# Side-chain changes in a minibinder against an SgcJ/EcaC family oxidoreductase

The starting design was an 82-residue minibinder, with a short N-terminal loop leading into a helical body. How it sat on its target, an SgcJ/EcaC family oxidoreductase from Sphingomonadales, was uncertain, because it could not be placed reliably anywhere on the surface.

Target sequence, possibly one domain of the protein: MRKSLLLLTVPALLTACQASETPADDPAGASAAATADTGAEEQAIRQQVDRWLQLVEAKDAETIAGLYTEDGAVMPPNAPIGKGRAAIKETWAAMMQTPGFALTFEPEEILVAASGDLALDRGTYRLTVAPDGTPVTDTGKYVVVWRNVGGEWKAAADIFNSDLPAGGG

Starting binder: NDPNARVSVSELIAMYIALTSARSTLRAAGILSPDNPELEREFDEIAREMVRTGGRGVSPEIARRYEELYAEGKRKVAELNQ

Folding the sequences together gives this model.
Amino acid sequence: MRKSLLLLTVPALLTACQASETPADDPAGASAAATADTGAEEQAIRQQVDRWLQLVEAKDAETIAGLYTEDGAVMPPNAPIGKGRAAIKETWAAMMQTPGFALTFEPEEILVAASGDLALDRGTYRLTVAPDGTPVTDTGKYVVVWRNVGGEWKAAADIFNSDLPAGGG
Amino acid sequence: NDPNARVSVSELIAMYIALTSARSTLRAAGILSPDNPELEREFDEIAREMVRTGGRGVSPEIARRYEELYAEGKRKVAELNQ
Repeated sequence: MRKSLLLLTVPALLTACQASETPADDPAGASAAATADTGAEEQAIRQQVDRWLQLVEAKDAETIAGLYTEDGAVMPPNAPIGKGRAAIKETWAAMMQTPGFALTFEPEEILVAASGDLALDRGTYRLTVAPDGTPVTDTGKYVVVWRNVGGEWKAAADIFNSDLPAGGG
Repeated sequence: NDPNARVSVSELIAMYIALTSARSTLRAAGILSPDNPELEREFDEIAREMVRTGGRGVSPEIARRYEELYAEGKRKVAELNQ
């Protein structure tokens, strides 16, 4: 019998809650520029959504969890909140191993904050499962709060729920 | 008409989340392991019934057995963690 040595000090490496360096407000000319190109940030977020969908198709829960901030959360309906990447990985793995699982989602609106380091993504999803071989489809909506961490957009909070009645009868 | 009226997709997803968490707990506790396939099969039967019913309509016997296993697993994990 061996002793266990599970003494992992947390490397309190605060990922930058401040993902961005503060852009200076430019006094010269018409620079209020800190807000100038939220369209590029919106496009970057849409690219992250496309990447996320590819990972869902591959059922790669580990890499999906890496799309969240380290202290991020996934909030599925009728289930406890999954906080942190380990819980997020477990939640996604469980969802994706549901028989017949197929999921698509797309943003309807992405609003990037003027600071460029926070964004709200509100969209819709379509989810099919087939627990007994017969497909059943759900549609619903989601909100993801995105943060820019070190130049990369990551999901800090991810909540979704069905348009259909729960436990319908 | 809605003849099954029944287990919604979000209930099925939630059931899979709950069962995956329970299975992880039981494995951490040593209750489920590759070395005891009979108990693995028993848990798989419980899980299928929970999925089929969405948890709400599972027989009292299945619900009791699930609760017994999960409670024992949680107890053992808590003892390991102090």

All structures were predicted, and each outcome came from comparing computed interfaces, with nothing measured. Every mutant was made from the working design, the best one up to that point, and judged against it.

1. Changing Asn4 to His left predicted binding about the same. This position lay in the binder's N-terminal loop, and neither version had a dependable placement from which to read contacts. The starting sequence remained the working design.

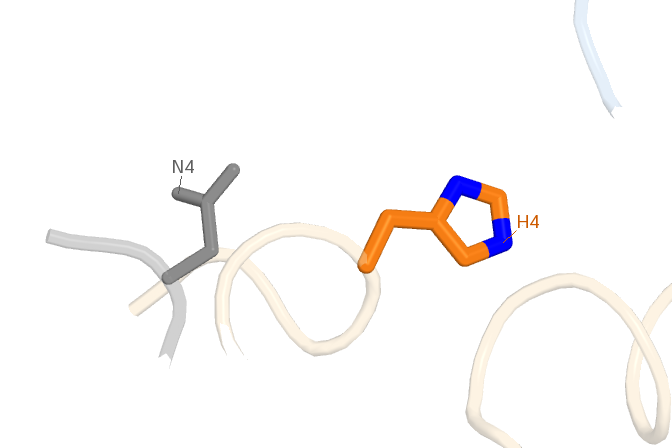
Asn4 to His, with the old binder overlaid on the new pose, the old side chain in gray and the new in orange; target residues, blue in close-ups, are too distant to appear here. The close-ups each come from a single predicted structure, whose polar contacts are dashed; some don't hold up in repeat predictions, and the text doesn't count them.

2. The mutant combining Val9 to Ala with Ser10 to Asp was expected to be a weaker binder. It trimmed a hydrophobic side chain and added a negative charge early in the first helix. With the binding mode unresolved, neither mutation could be singled out, and both were dropped.

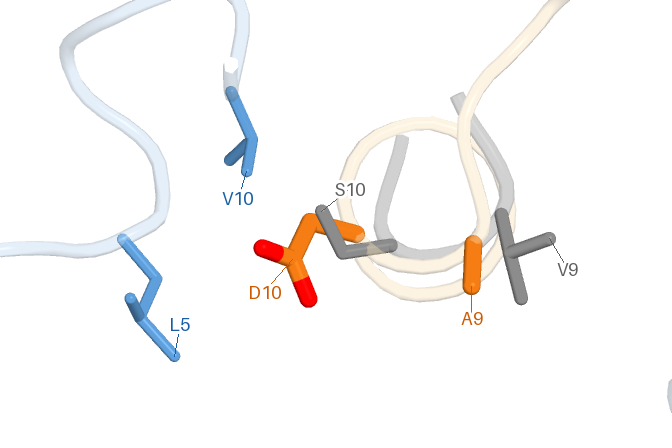
Val9 to Ala and Ser10 to Asp, with the old binder overlaid on the new pose and target Leu5 and Val10 shown.

3. Tyr16 to Met together with Ser21 to Asp weakened predicted binding. The first helix exchanged an aromatic ring for a flexible chain, and a small hydroxyl for a carboxylate. There were no trustworthy contacts to explain the result, and the pair was set aside.

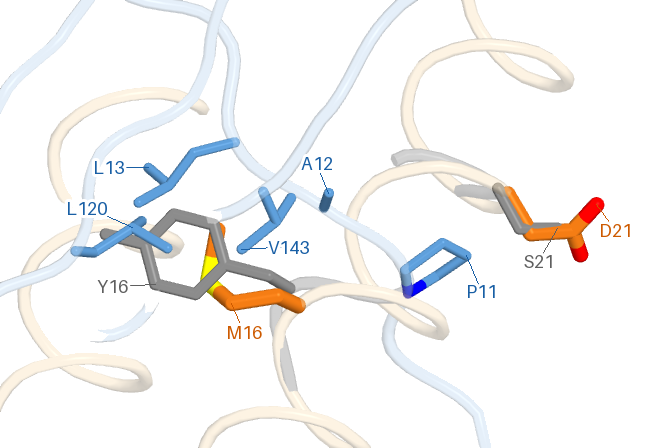
Tyr16 to Met and Ser21 to Asp, with the old binder overlaid on the new pose, beside target Pro11, Ala12, Leu13, Leu120 and Val143.

4. With Asn4 to Asp and Ser21 to Asp, predicted binding was again weaker. Negative charge was added to both the loop and the first helix, and the placement stayed uncertain. Asp21 had now appeared in two discarded mutants, but never alone, so its own effect was unknown.

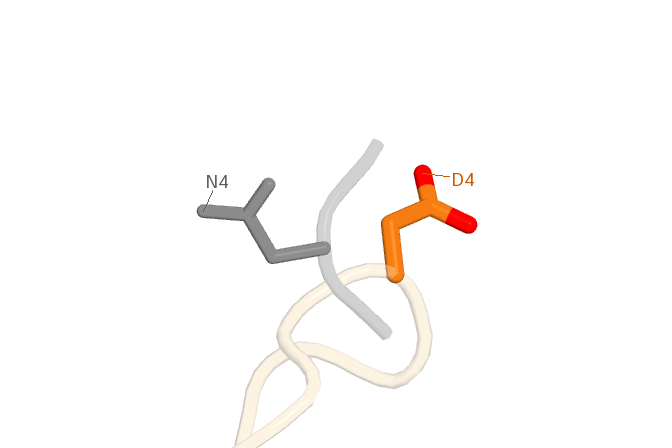
Asn4 to Asp, with the old binder overlaid on the new pose and no target residue near enough to draw.

5. Leu12 to Phe gave what was expected to be a weaker binder. It kept this first-helix position hydrophobic while making it larger and more rigid. The bulk may have been unwelcome, though no reliable complex was available to support that reading.

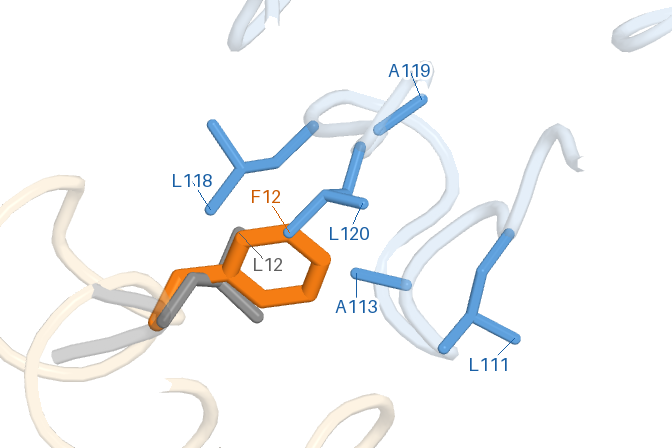
Leu12 to Phe, with the old binder overlaid on the new pose, beside target Leu111, Ala113, Leu118, Ala119 and Leu120.

6. Predicted binding also weakened with Thr20 to Ile. Both side chains branch close to the backbone, but isoleucine is larger and lacks the hydroxyl. The binder's position was too uncertain to show which difference mattered, and the first helix kept its threonine.

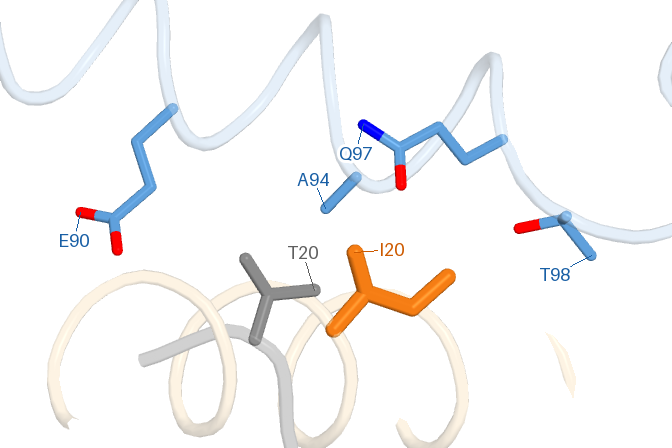
Thr20 to Ile, with target Glu90, Ala94, Gln97 and Thr98.

7. Tyr16 to Gln made predicted binding stronger. For the first time the binder took up a defined position, with Gln16, in its first helix, lightly brushing target Ala94, Gln97 and Thr98. These lie where a target helix runs into a loop, an edge that may accommodate a slim, flexible amide more easily than an aromatic ring. This mutant became the working design.

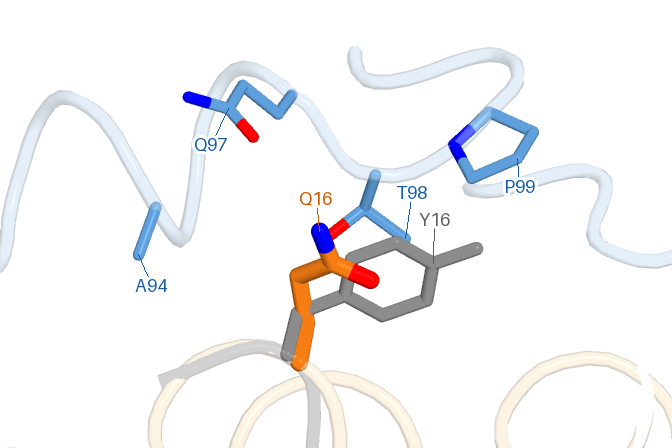
Tyr16 to Gln, with target Ala94, Gln97, Thr98 and Pro99.

8. The Leu12 to Val mutant was expected to be a much stronger binder. Leucine had rested against target Pro131, whereas valine met both Pro131 and the strand residue Val129. Elsewhere, binder Gln16 settled against target Thr98, and binder Arg52 against target Asp132. A shorter side chain making broader contact suggested that it let the helix sit closer. Val12 was carried forward.

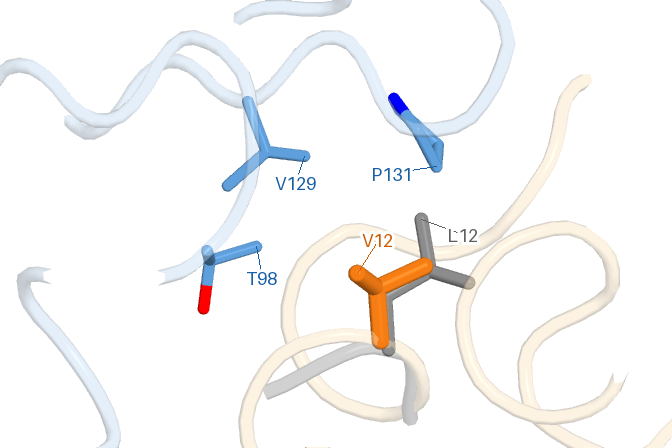
Leu12 to Val, with target Thr98, Val129 and Pro131.

9. Val51 to Phe, in the binder's second helix, weakened predicted binding. Valine had only grazed target Pro99 and Pro131, while the ring pressed against both and against Thr98. However, binder Arg52 lost its contact with target Asp132. The ring may have gained its own packing at its neighbor's expense, and Val51 stayed.

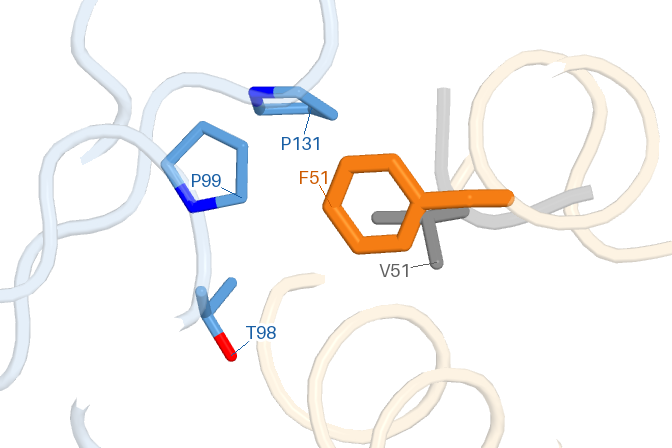
Val51 to Phe, with target Thr98, Pro99 and Pro131.

10. Pairing Arg6 to Asn with Ile17 to Val gave weaker predicted binding. Binder position 6 had no consistent target contact before or after. Ile17 had nestled against target Pro76, Ala79 and Met95, while the shorter valine only skimmed Thr91, Ala94 and Met95. Lost hydrophobic packing was a plausible cause, but the mutations were not tested separately. Neither was kept.

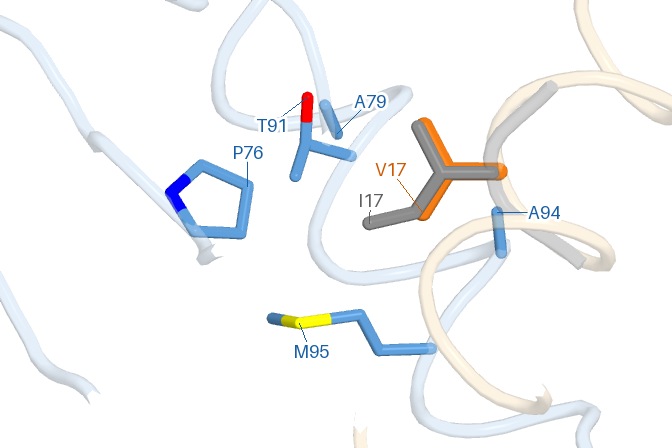
Ile17 to Val, with target Pro76, Ala79, Thr91, Ala94 and Met95.

11. Predicted binding was much weaker after Ala14 to Ile. Alanine had fitted against Asn78 in a target loop, and isoleucine reached Pro77 as well. Binder Val9 gained contact with target Thr137, but binder Ile17 came away from target Ala79. The larger side chain probably shifted the first helix where it passed close to the loop, and the working design kept alanine.

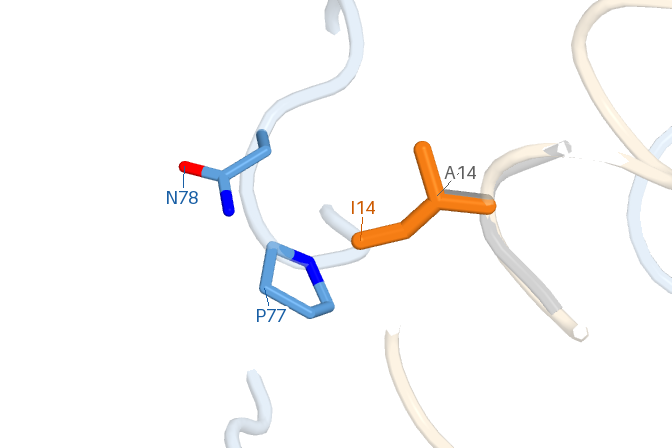
Ala14 to Ile, with the old binder overlaid on the new pose and target Pro77 and Asn78 shown.

12. Val7 to Pro and Ser8 to Thr together produced a mutant expected to be a stronger binder. Their own contacts were unchanged: position 7 still just reached target Pro131, and position 8 had no lasting partner. Nearby, binder Arg6 gained a salt bridge to target Asp132. A stiffer loop might have helped position the arginine, though neither mutation could take the credit alone. Both entered the working design.

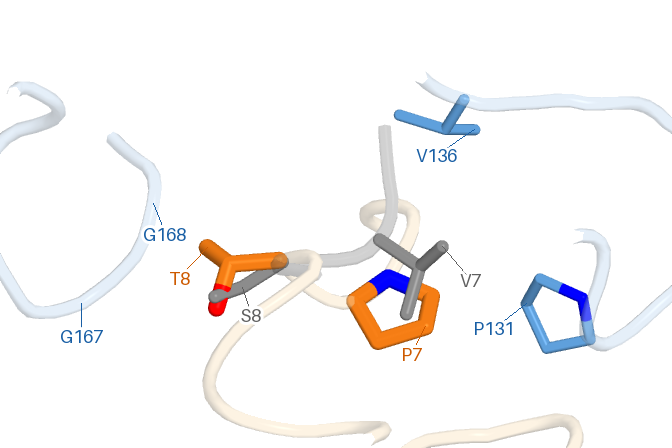
Val7 to Pro and Ser8 to Thr, with target Pro131, Val136, Gly167 and Gly168.

13. Ile17 to Arg weakened predicted binding. Arginine lay against target Ala94 in place of isoleucine's partners, Pro76, Ala79 and Met95. Binder Val9 and Val51 picked up target Thr137 and Pro99, respectively, but binder Ile13 and Ala14 lost target Phe101 and Asn78, and the hydrogen bond from binder Ser24 to target Glu90 disappeared. A long, charged side chain seemed to suit this nonpolar patch poorly, so that the interface rearranged around it.

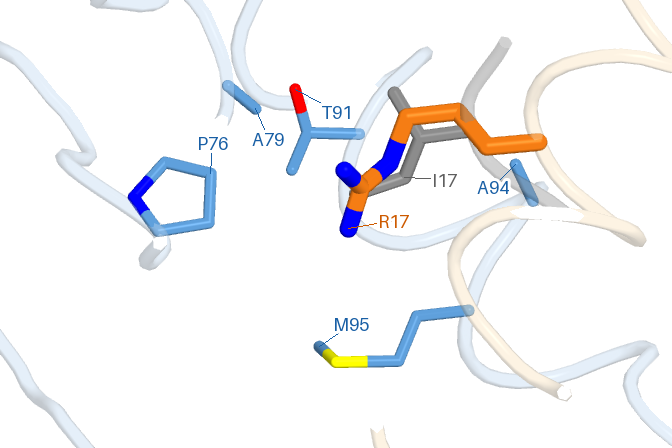
Ile17 to Arg, with target Pro76, Ala79, Thr91, Ala94 and Met95.

14. The reversal of Gln16 to Tyr was expected to give a much weaker binder. Glutamine had lain against target Ala94 and Thr98, while tyrosine sat farther toward the loop, on Gln97, Thr98 and Pro99. Binder Ser24 lost its hydrogen bond to target Glu90, and binder Arg52 parted from target Pro131 and Asp132. Losses on both helices suggested that the ring displaced the binder as a whole. Gln16 was retained.

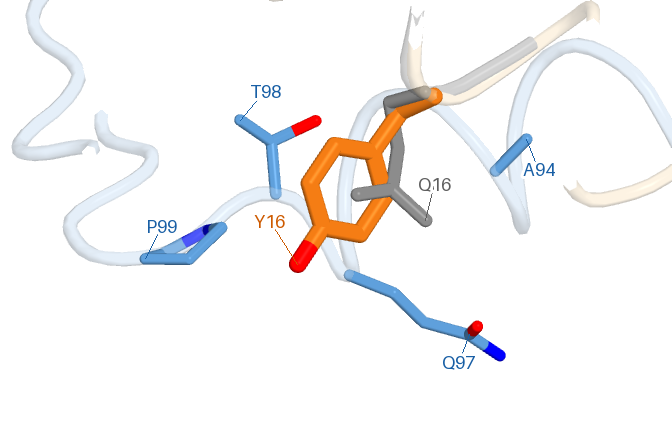
Gln16 to Tyr, with target Ala94, Gln97, Thr98 and Pro99.

15. With Ser10 to Thr, predicted binding became stronger. Serine had made only glancing contact with target Pro77, Asn78, Asp138 and Ser162, whereas threonine sat firmly against Pro77 and Asn78. Its extra methyl group probably filled a small gap beside that loop without giving up the hydroxyl. Thr10 joined the working design.

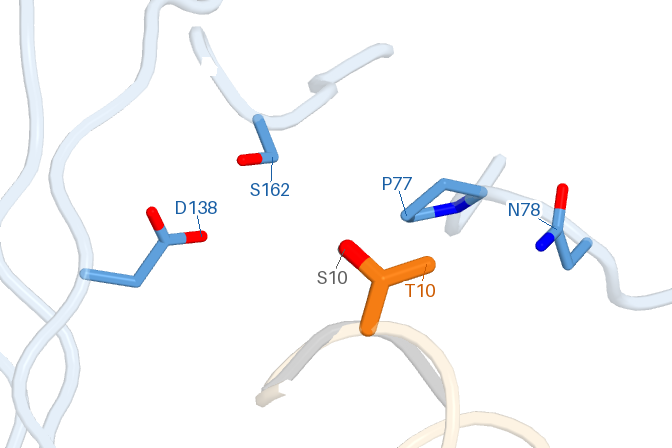
Ser10 to Thr, with target Pro77, Asn78, Asp138 and Ser162.

16. The mutant carrying Arg6 to Asn and Thr10 to His was expected to be a weaker binder. Arg6 had formed a salt bridge with target Asp132 and a hydrogen bond to the backbone of Thr134, while asparagine merely brushed Gly168. Histidine gave up target Asn78 but kept Pro77, added Phe160 and Ser162, and hydrogen-bonded to Tyr125 and Asp138. The lost arginine contacts may have outweighed those gains, or histidine may itself have fitted poorly. Both mutations were dropped.

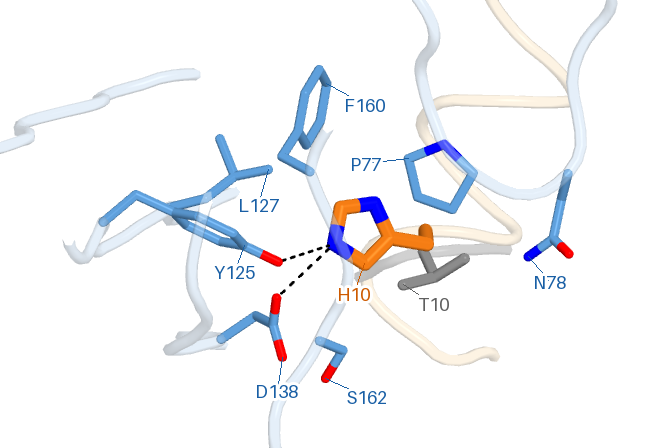
Thr10 to His, with target Pro77, Asn78, Tyr125, Leu127, Asp138, Phe160 and Ser162.

17. Ile17 to Asn made predicted binding much weaker. Close packing with target Pro76, Ala79 and Met95 gave way to faint contact with Pro76, Thr91, Ala94 and Met95. A small polar amide is costly to shield from water and probably covered this hydrophobic patch poorly. Like valine and arginine before it, asparagine did not reproduce the fit of isoleucine, which stayed.

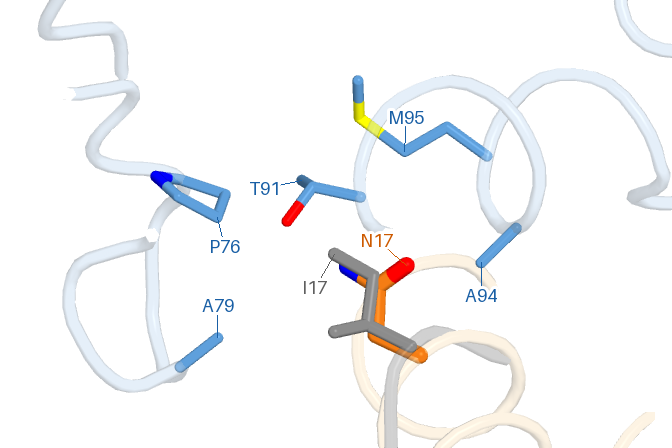
Ile17 to Asn, with target Pro76, Ala79, Thr91, Ala94 and Met95.

18. For Val9 to Phe, predicted binding was much weaker. Valine had sat against target strand residues Leu127, Val129, Val136 and Asp138. Phenylalanine lost Val136 and gained no new partner. The ring was probably too large for the site, although this modest change in contacts did not fully explain so large an effect. Val9 was kept.

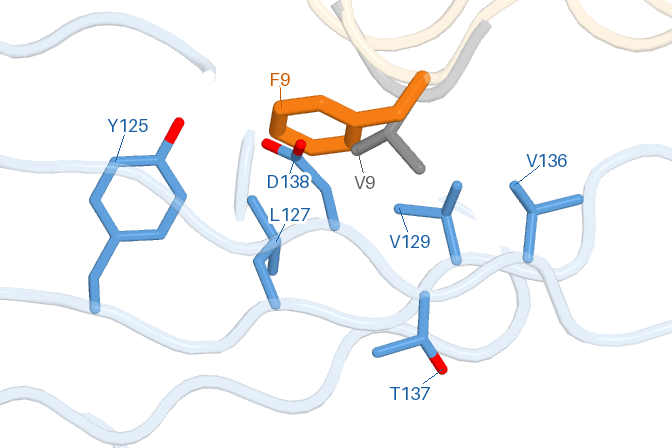
Val9 to Phe, with target Tyr125, Leu127, Val129, Val136, Thr137 and Asp138.

The best design overall was mutant 15, which carried Val7 to Pro, Ser8 to Thr, Ser10 to Thr, Leu12 to Val and Tyr16 to Gln. It had a confidently predicted interface and was expected to be a much stronger binder than the starting design.

Final binder: NDPNARPTVTEVIAMQIALTSARSTLRAAGILSPDNPELEREFDEIAREMVRTGGRGVSPEIARRYEELYAEGKRKVAELNQ

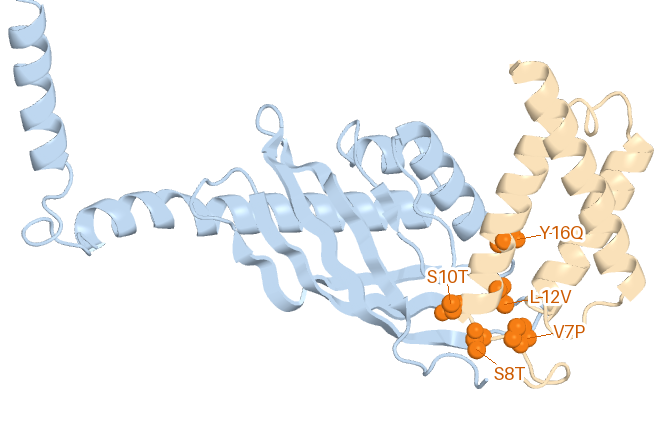
The whole final complex, with the target in pale blue, the binder in pale orange and side chains that differ from the start as orange spheres.

Against this target, the predictions favored a first helix with a compact hydrophobic face. Binder Val9 and Val12 covered the target's strands and adjoining loop around Leu127, Val129, Pro131 and Val136, while binder Ile17 covered target Pro76, Ala79 and Met95. Between them, binder Ile13, which was never varied, reached target Met95, Thr98, Phe101, Leu127 and Val129. Beside target Pro77 and Asn78, the preferred binder residues were small: threonine at position 10 and alanine at 14.

Around that face, the favored design was polar. Binder Gln16 lay along the end of the target helix, Thr20 met target Glu90 and Ala94, and binder Ser24 hydrogen-bonded to the same glutamate. Binder Arg6 and Arg52 both engaged target Asp132, the former from a loop containing Pro7 and Thr8.

The predictions disfavored aromatic rings at binder positions 9, 12, 16 and 51, isoleucine at 14, and charged or polar replacements for Ile17. Several larger side chains gained local contacts while others were lost elsewhere, so the modelled preference was for residues just large enough to fill their sites and leave the rest of the interface seated.